A phenylalanine lying on a helix among lysine and arginine side chains is the landmark of this site, an aromatic ring in positively charged surroundings. It belongs to a TerB family tellurite resistance protein from Spirosoma, and the sequence shown may be just one domain of that protein.

Target: MYSPDVAVGLGSLVYALSKVDGQLQPEEINVMRRLLAGSPYSDLAISALFLQENVGETSEKAYAFGLRRMAHDRVKLDVQTEKWFVNILWRVAMAYEGVSGEERAFIRRFRSDLQRVQARCDTLIRQRPD

Starting design, a 66-residue minibinder: QESFSFPEGVEIFKRLSPFIKRDRLEHFVDALQDLVDNDDDDSDEGIRRRNMLIAIRSALRYLRSQ

The predicted pose of the binder on its target:
């Protein structure tokens, strides 16, 4: 379960992965669309991917934006959702030719950075003192 | 020089609109604002991208107000 803003972030991250060593391919879009089928926010994720493609955003800026969206509402993602996002990125990377070294490094970086973003959410969410 | 007018922003949004439902517009407008606010690329490509984002955001804000 994740927010609309997290879904926007996911779409931008899929775009960023596709651009790390090439161009966005139809196979990658189709894998993303299939994996997100039935999600109430899949429209936002797909729209964010196409927005970035239409404007020609760089991989690095699309990545940073994606992480900012995932942290936007300060709601911590559960572990299964985090694993699901990492799995989506792996499946997209496998969709067209094998997974490159750059794609592998991207996904490892994302796992680490997402964990760091989630830790900041814990720190920023105030608990009632007693 | 590539610049994007309000009608061009509407055309880009029409390509995105099969994927954006009306109750999502606030989140997408906010996302476009984030992209504009964090754009520091002053190359020709960066300026073109920023102008496009501004045009799309303007089109979405207009459609919301209707």
């Amino acid at each position: 379960m994740y927010s609309p803003d997290v879904a926007v972030g996911l779409g931008s991250l899929v775009y960023a992965l596709s651009k790390v060593d090439g161009q966005l391919q139809p196979e990658e879009i189709n894998v993303m669309r299939r994996l997100l089928a039935g999600s109430p926010y899949s429209d936002l994720a797909i729209s964010a991917l196409f927005l970035q493609e239409n404007v020609g955003e760089t991989s690095e800026k699309a990545y940073a934006f994606g992480l900012r969206r995932m942290a936007h509402d300060r709601v911590k993602l559960d572990v299964q959702t985090e694993k699901w996002f990492v799995n989506i990125l792996w499946r997209v990377a496998m969709a067209y030719e094998g997974v490159s070294g750059e794609e592998r490094a991207f996904i490892r970086r994302f796992r680490s950075d997402l964990q760091r973003v989630q830790a900041r959410c814990d720190t920023l969410i105030r608990q009632r003192p007693d | 020089q590539e610049s994007f007018s309000f009608p061009e922003g509407v055309e880009i949004f029409k390509r995105l609109s099969p994927f954006i439902k009306r109750d999502r517009l606030e989140h997408f407008v906010d996302a476009l604002q984030d992209l504009v606010d964090n754009d520091d690329d002053d190359s020709d490509e960066g300026i073109r991208r920023r102008n496009m984002l501004i045009a799309i955001r303007s089109a979405l804000r207009y459609l919301r107000s209707q």

All structures and binding outcomes here come from prediction, and none has been measured.

The phenylalanine is target F65, and its charged neighbors are K61, R68 and R69. Beside them runs a helix carrying the acidic D43 and a largely nonpolar face made of L44, S47, A48, F50, L51 and V55. The binder lays its second helix across both regions, with further contacts from its first and third helices and its loops. Each mutant is made from the template, meaning the best design so far, and compared with it.

The binder with M52->E is predicted to underperform the template. Binder M52, on the third helix, rests against target V55. Glutamate keeps that contact and adds a hydrogen bond to target N54, while binder L53 picks up target L51. The added contacts do not translate into a gain, perhaps because a carboxylate is costly to strip of water beside a valine. M52 stays.

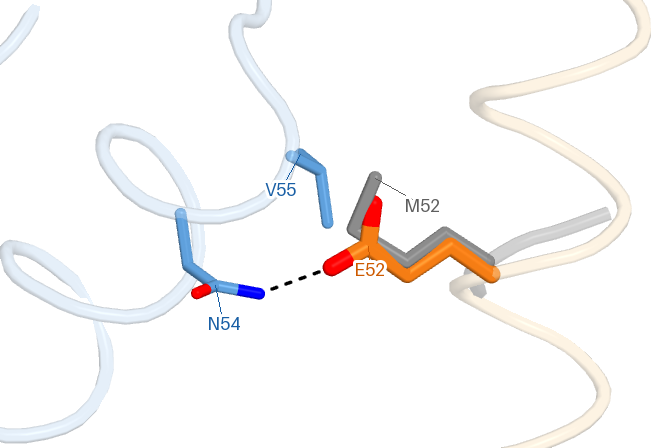
M52->E beside target N54 and V55, with the old side chain in gray, the new one in orange and target residues in blue. Each close-up shows one of several predicted models, with close polar atoms joined by dashes; the description keeps to bonds found in a majority of the models.

In the models, the H27->L + F28->N + L35->H mutant is a far worse binder than the template. All these positions lie on the second helix, where H27 touches target P4, F28 sits among target L44, S47, A48 and L51, and L35 leans on target F65. The binder shifts to a different pose, and none of the replacements makes a lasting contact. Putting polar groups on nonpolar patches is a plausible cause, though the mutations cannot be judged separately.

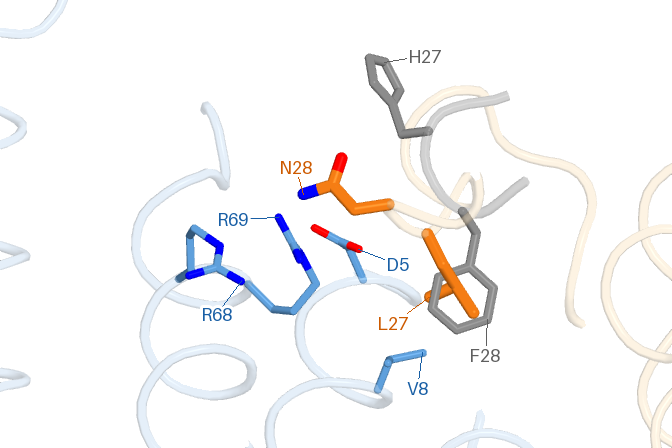
F28->N and H27->L with target D5, V8, R68 and R69, the old binder superimposed on the new pose.

The L16->M + F19->L + L35->E mutant is expected to bind much less tightly than the template. Binder L16, on the first helix, covers target F50 and L51. In the following loop, F19 lies against target I46, S47 and F50 and hydrogen-bonds to S47 through its backbone. The mutant has no reliable placement, so there are no new contacts to read. A charge where L35 meets target F65 is one suspect among the changes.

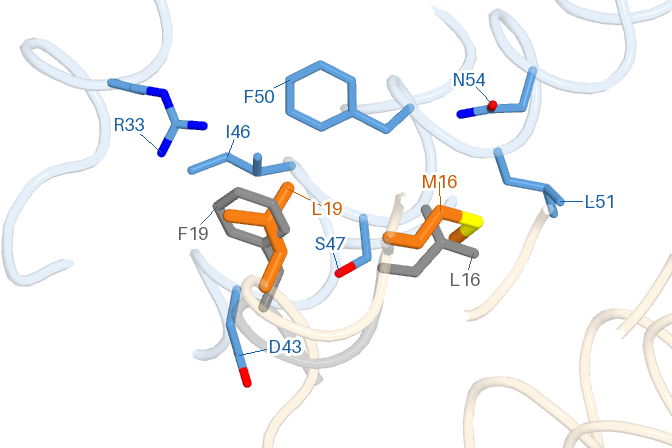
F19->L and L16->M near target R33, D43, I46, S47, F50, L51 and N54.

Next is E2->Q, which gives weaker predicted binding than the template. Neither side chain holds a steady contact with the target from this loop near the binder's N-terminus. Elsewhere, binder R15 loses its hydrogen bond to target N54, but the contacts do not explain how removing a distant charge would cause that.

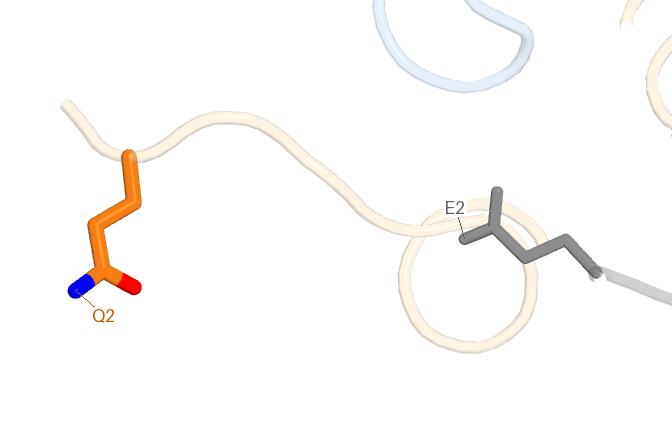
E2->Q, with the old binder superimposed on the new pose and no target residue near enough to draw.

With H27->L + F28->H + D34->L in place, the modelled binder engages the target far worse than the template does. The mutations alter the residue touching target P4, put a smaller, more polar ring at position 28, and remove the acid that pairs with target R68 and R69. No trustworthy pose emerges. Losing either nonpolar packing or charge pairing could account for this.

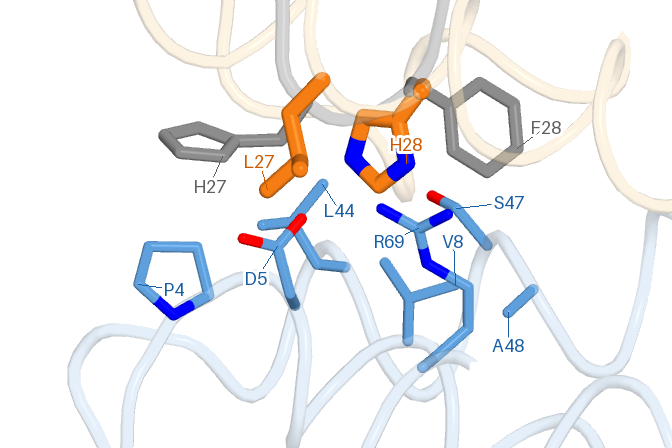
F28->H and H27->L with target P4, D5, V8, L44, S47, A48 and R69, the mutant superimposed on the template's pose.

Judged against the template, F28->W sharply diminishes predicted binding. Phenylalanine fits among target L44, S47, A48 and L51, whereas with tryptophan the binder finds no dependable position. This single mutation shows that being aromatic is not enough here. The likely reading is that the space suits a six-membered ring and cannot take the larger indole.

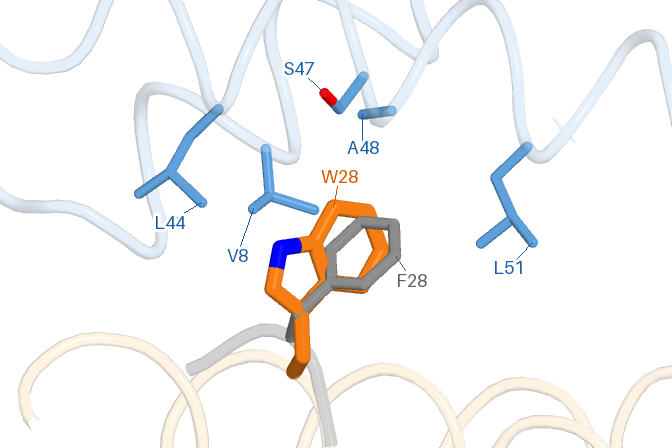
F28->W among target V8, L44, S47, A48 and L51.

The binder with D30->E falls short of the template in predicted binding. Binder D30, on the second helix, forms a salt bridge with target R69 and a hydrogen bond with target H72, while lying near the like charge of target D5. Glutamate keeps the salt bridge and the unfavorable neighbor but loses the hydrogen bond. The extra methylene seems to spoil the geometry even though the charge is conserved.

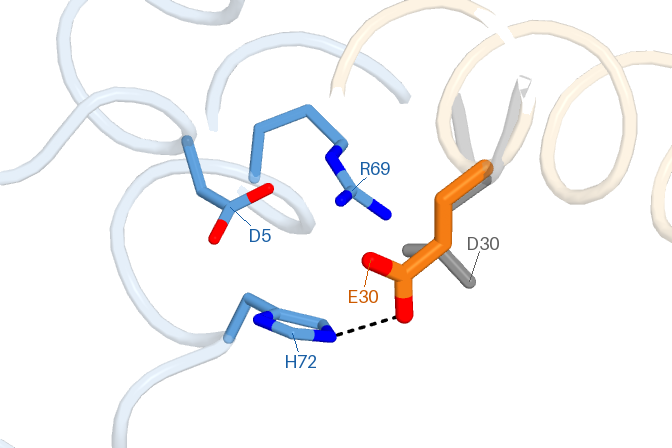
D30->E near target D5, R69 and H72.

The L35->M mutant is computed to be a poorer binder than the template. Like leucine, methionine touches target F65, and it also reaches target Q52, while binder F19 loses its packing against target S47. Longer reach need not mean a better fit: a flexible chain may pay more to be held still than compact, branched leucine does.

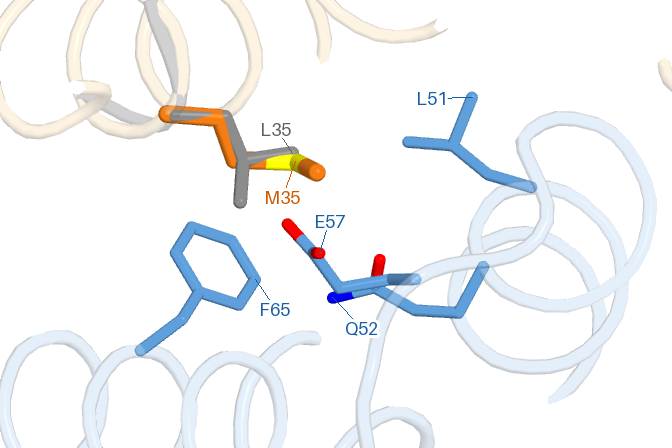
L35->M with target L51, Q52, E57 and F65.

Taken together, F19->L + K21->D + H27->Q are expected to bind far less tightly than the template. Besides changing the residues on target F50 and P4, this set replaces binder K21, a loop residue that lies against target D43 and hydrogen-bonds to it through the backbone. The complex cannot be placed with confidence. Aspartate could keep a backbone bond, but it would bring negative charge next to D43, so repulsion may contribute.

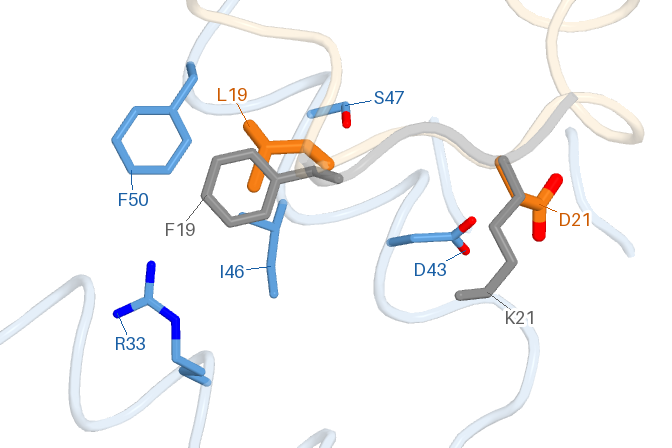
F19->L and K21->D with target R33, D43, I46, S47 and F50, the mutant superimposed on the template's pose.

Now consider D41->S + R49->A + L53->A, whose predicted binding is much weaker than the template's. Binder D41, in a loop, only grazes target K61. On the third helix, R49 and L53 both cover target V55, and R49 also forms a salt bridge with target E57. With the shortened side chains there is no convincing pose, possibly because this edge of the interface loses both its packing and its ion pair.

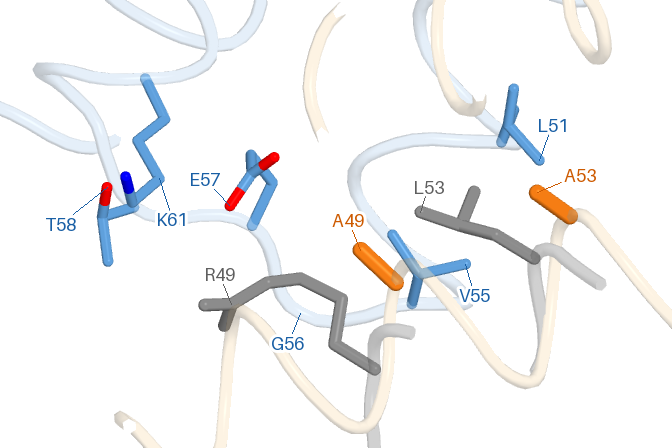
R49->A and L53->A with target L51, V55, G56, E57, T58 and K61, the mutant superimposed on the template's pose.

With D34->M in place, the target is engaged far worse in the prediction than it is by the template. Binder D34 sits against target F65 and forms salt bridges with R68 and R69. Methionine could in principle pack on the ring, but it offers the arginines no countercharge, and the binder no longer settles into a reliable pose. This single change suggests that the acid matters, in keeping with the earlier mutant containing D34->L.

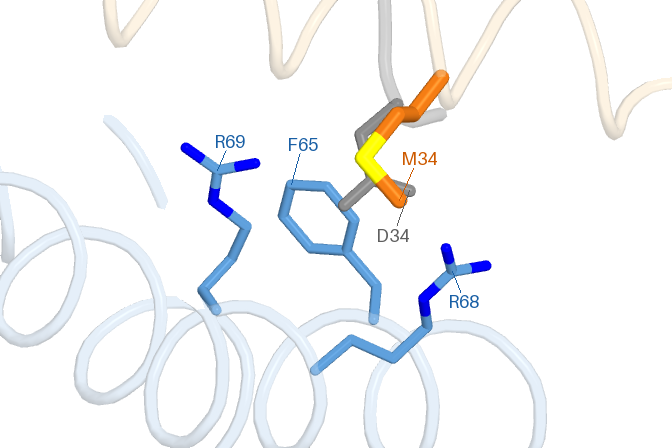
D34->M facing target F65, R68 and R69.

Relative to the template, L16->I + I20->L + H27->A improves predicted binding. Binder I16 keeps target F50 and L51 and adds S47 and N54. In the loop, L20 trades the old contact with target S47 for D43 and L44, and on the second helix A27 only brushes target P4, D5 and L44. Binder S17 gains a hydrogen bond to target S47, while F19 gives up its packing on I46, S47 and F50. The loop appears to reseat along the target helix, though no single mutation can take the credit. This mutant becomes the template.

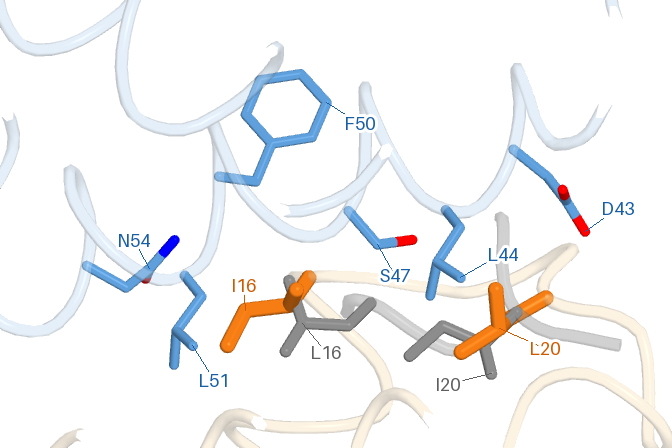
L16->I and I20->L along target D43, L44, S47, F50, L51 and N54.

The binder with F28->W + D39->Y + D41->I is predicted to underperform the new template by a wide margin. Binder F28 still rests on target L44, S47 and L51, while the loop aspartates make only glancing contact with target K61. The mutant yields no credible pose. Tryptophan was enough to do this in the starting design, so it is the leading suspect, and little can be concluded about the loop changes.

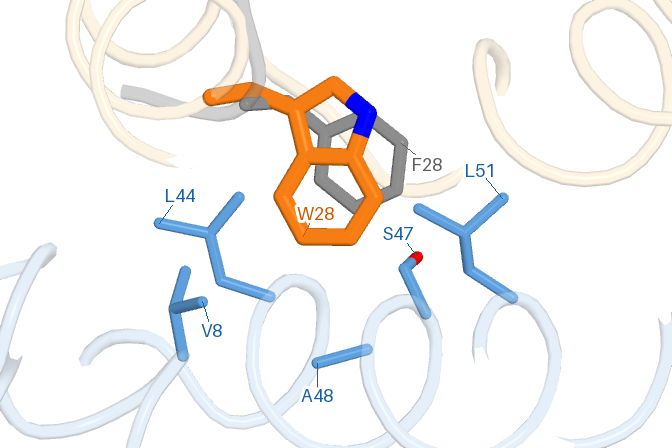
F28->W with target V8, L44, S47, A48 and L51.

The R49->A mutant is modelled as a far worse binder than the template. Here binder R49 packs against target V55 and E57, forms a salt bridge with E57 and hydrogen-bonds to the backbone of G56, despite the nearby positive charge of target K61. Alanine retains only V55, and binder D39 and E45 now lie near the like charge of E57. Farther off, I16 loses target F50 and N54, and S17 loses its hydrogen bond, although L20 gains target S47. Arginine probably both fastens this edge and offsets a cluster of acids.

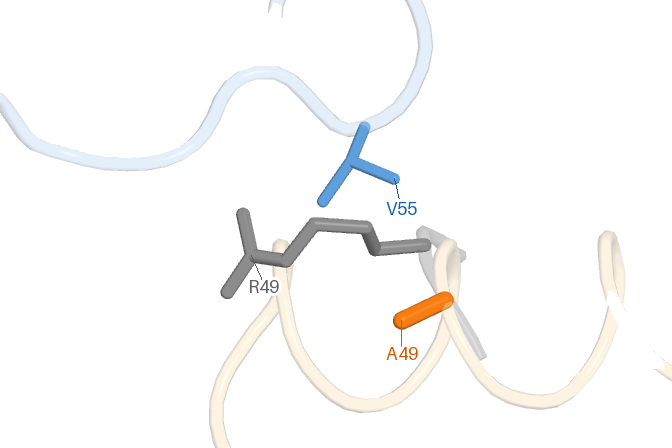
R49->A beside target V55, the old binder superimposed on the new pose.

Taken alone, L32->I is expected to bind the target more tightly than the template. Binder L32, on the second helix, packs against target L51, which isoleucine scarcely reaches. The new contacts appear elsewhere, with binder A31 on target V8 and binder L53 on target L51. Moving the branch point may let the helices settle more closely around the site. I32 is carried forward in the template.

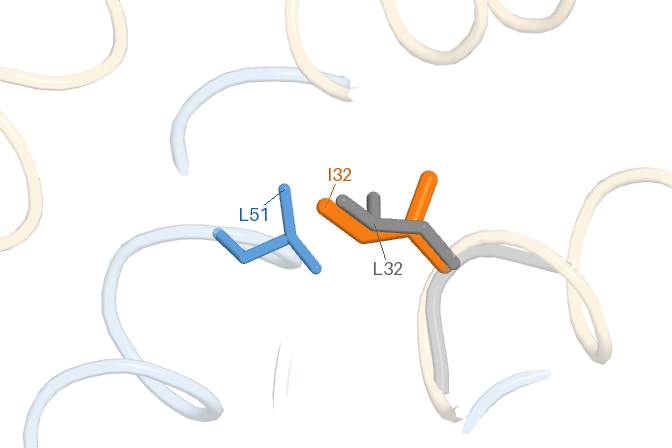
L32->I next to target L51.

The next mutant, L20->V + A31->V + L53->F, has much weaker predicted binding than the template. Binder V31 keeps target V8 and adds F65, F53 keeps target L51 and V55, and K21 gains packing on target D43. However, V20 loses target D43 and L44 and barely reaches S47, while I16 loses target N54 and S17 its hydrogen bond. The shorter residue may loosen the loop, or the bulkier ones may prop the binder away from the surface.

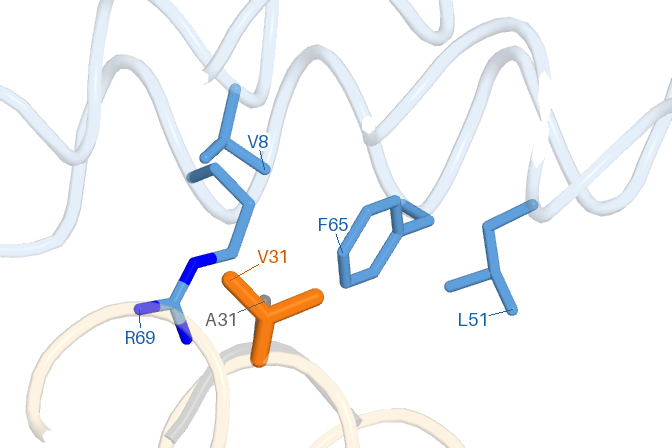
A31->V with target V8, L51, F65 and R69.

With S17->T in place, predicted engagement of the target is worse than with the template. Binder S17 hydrogen-bonds to target S47, whereas threonine merely packs against it. The contacts of binder A31 with target V8 and binder L53 with target L51 also disappear. Threonine still has a hydroxyl, so its added methyl may be nudging the loop and shifting the wider fit.

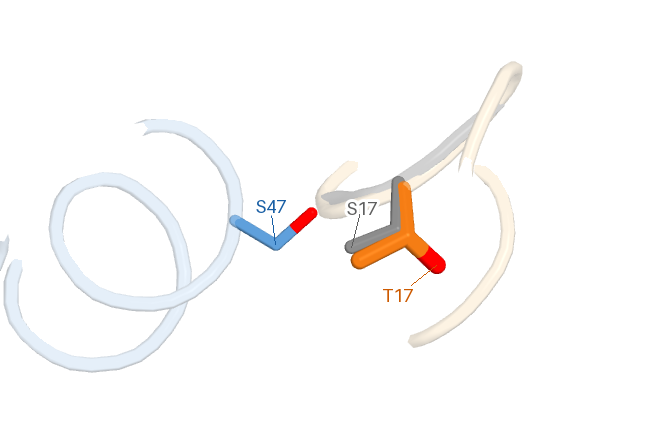
S17->T beside target S47.

Judged against the template, F19->G leaves predicted binding about the same. In this template binder F19 only skims target D43, and glycine does likewise, so the ring appears dispensable. Binder I16 loses its contact with target S47, as does the S17 hydrogen bond, which suggests that losing this bond is not by itself what hurts the threonine mutant. The template keeps F19.

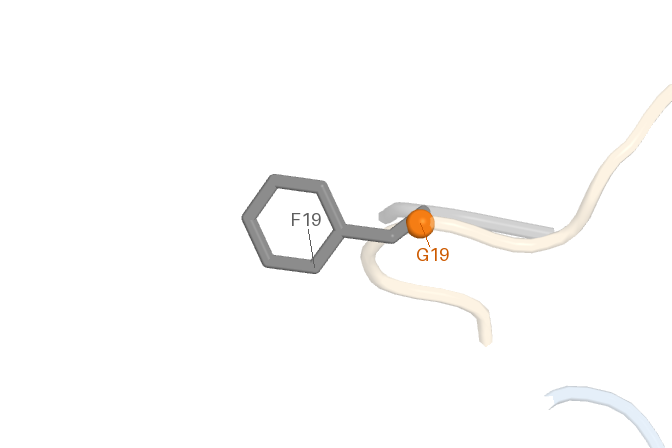
F19->G, with no target residue close enough to draw.

The best design overall therefore carries L16->I + I20->L + H27->A + L32->I. Its modelled interface is confident, and its predicted binding is far better than that of the starting design.

Final design: QESFSFPEGVEIFKRISPFLKRDRLEAFVDAIQDLVDNDDDDSDEGIRRRNMLIAIRSALRYLRSQ

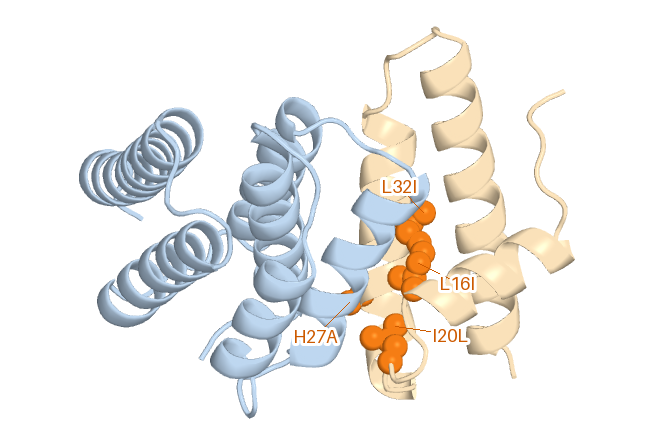
The final complex, with the target in pale blue, the binder in pale orange and side chains that differ from the start as orange spheres.

For this target, the predictions favor a closely fitted nonpolar center held between charge pairs. Binder position 28 wants phenylalanine against target L44, S47 and L51, and position 35 prefers leucine to methionine against target F65. Isoleucine at 32 is favored over leucine, apparently through its effect on the surrounding fit. I16, L20 and A27 are favored as a set, with I16 and L20 lining the target helix from D43 to N54, while M52 and L53 cover target V55.

At the edges, the models favor aspartate at binder position 34 facing target R68 and R69, and arginine at 49 facing target E57. The salt bridges from binder R24 to target D43 and from binder D40 to target K61 are also present in the final model, though neither is tested by mutation. What the predictions disfavor is removing the charge at 34 or 49, placing tryptophan at 28, or putting glutamate at 52. Even modest enlargements, such as glutamate at 30 or threonine at 17, lower predicted binding, so a similar side chain should not be assumed to fit equally well.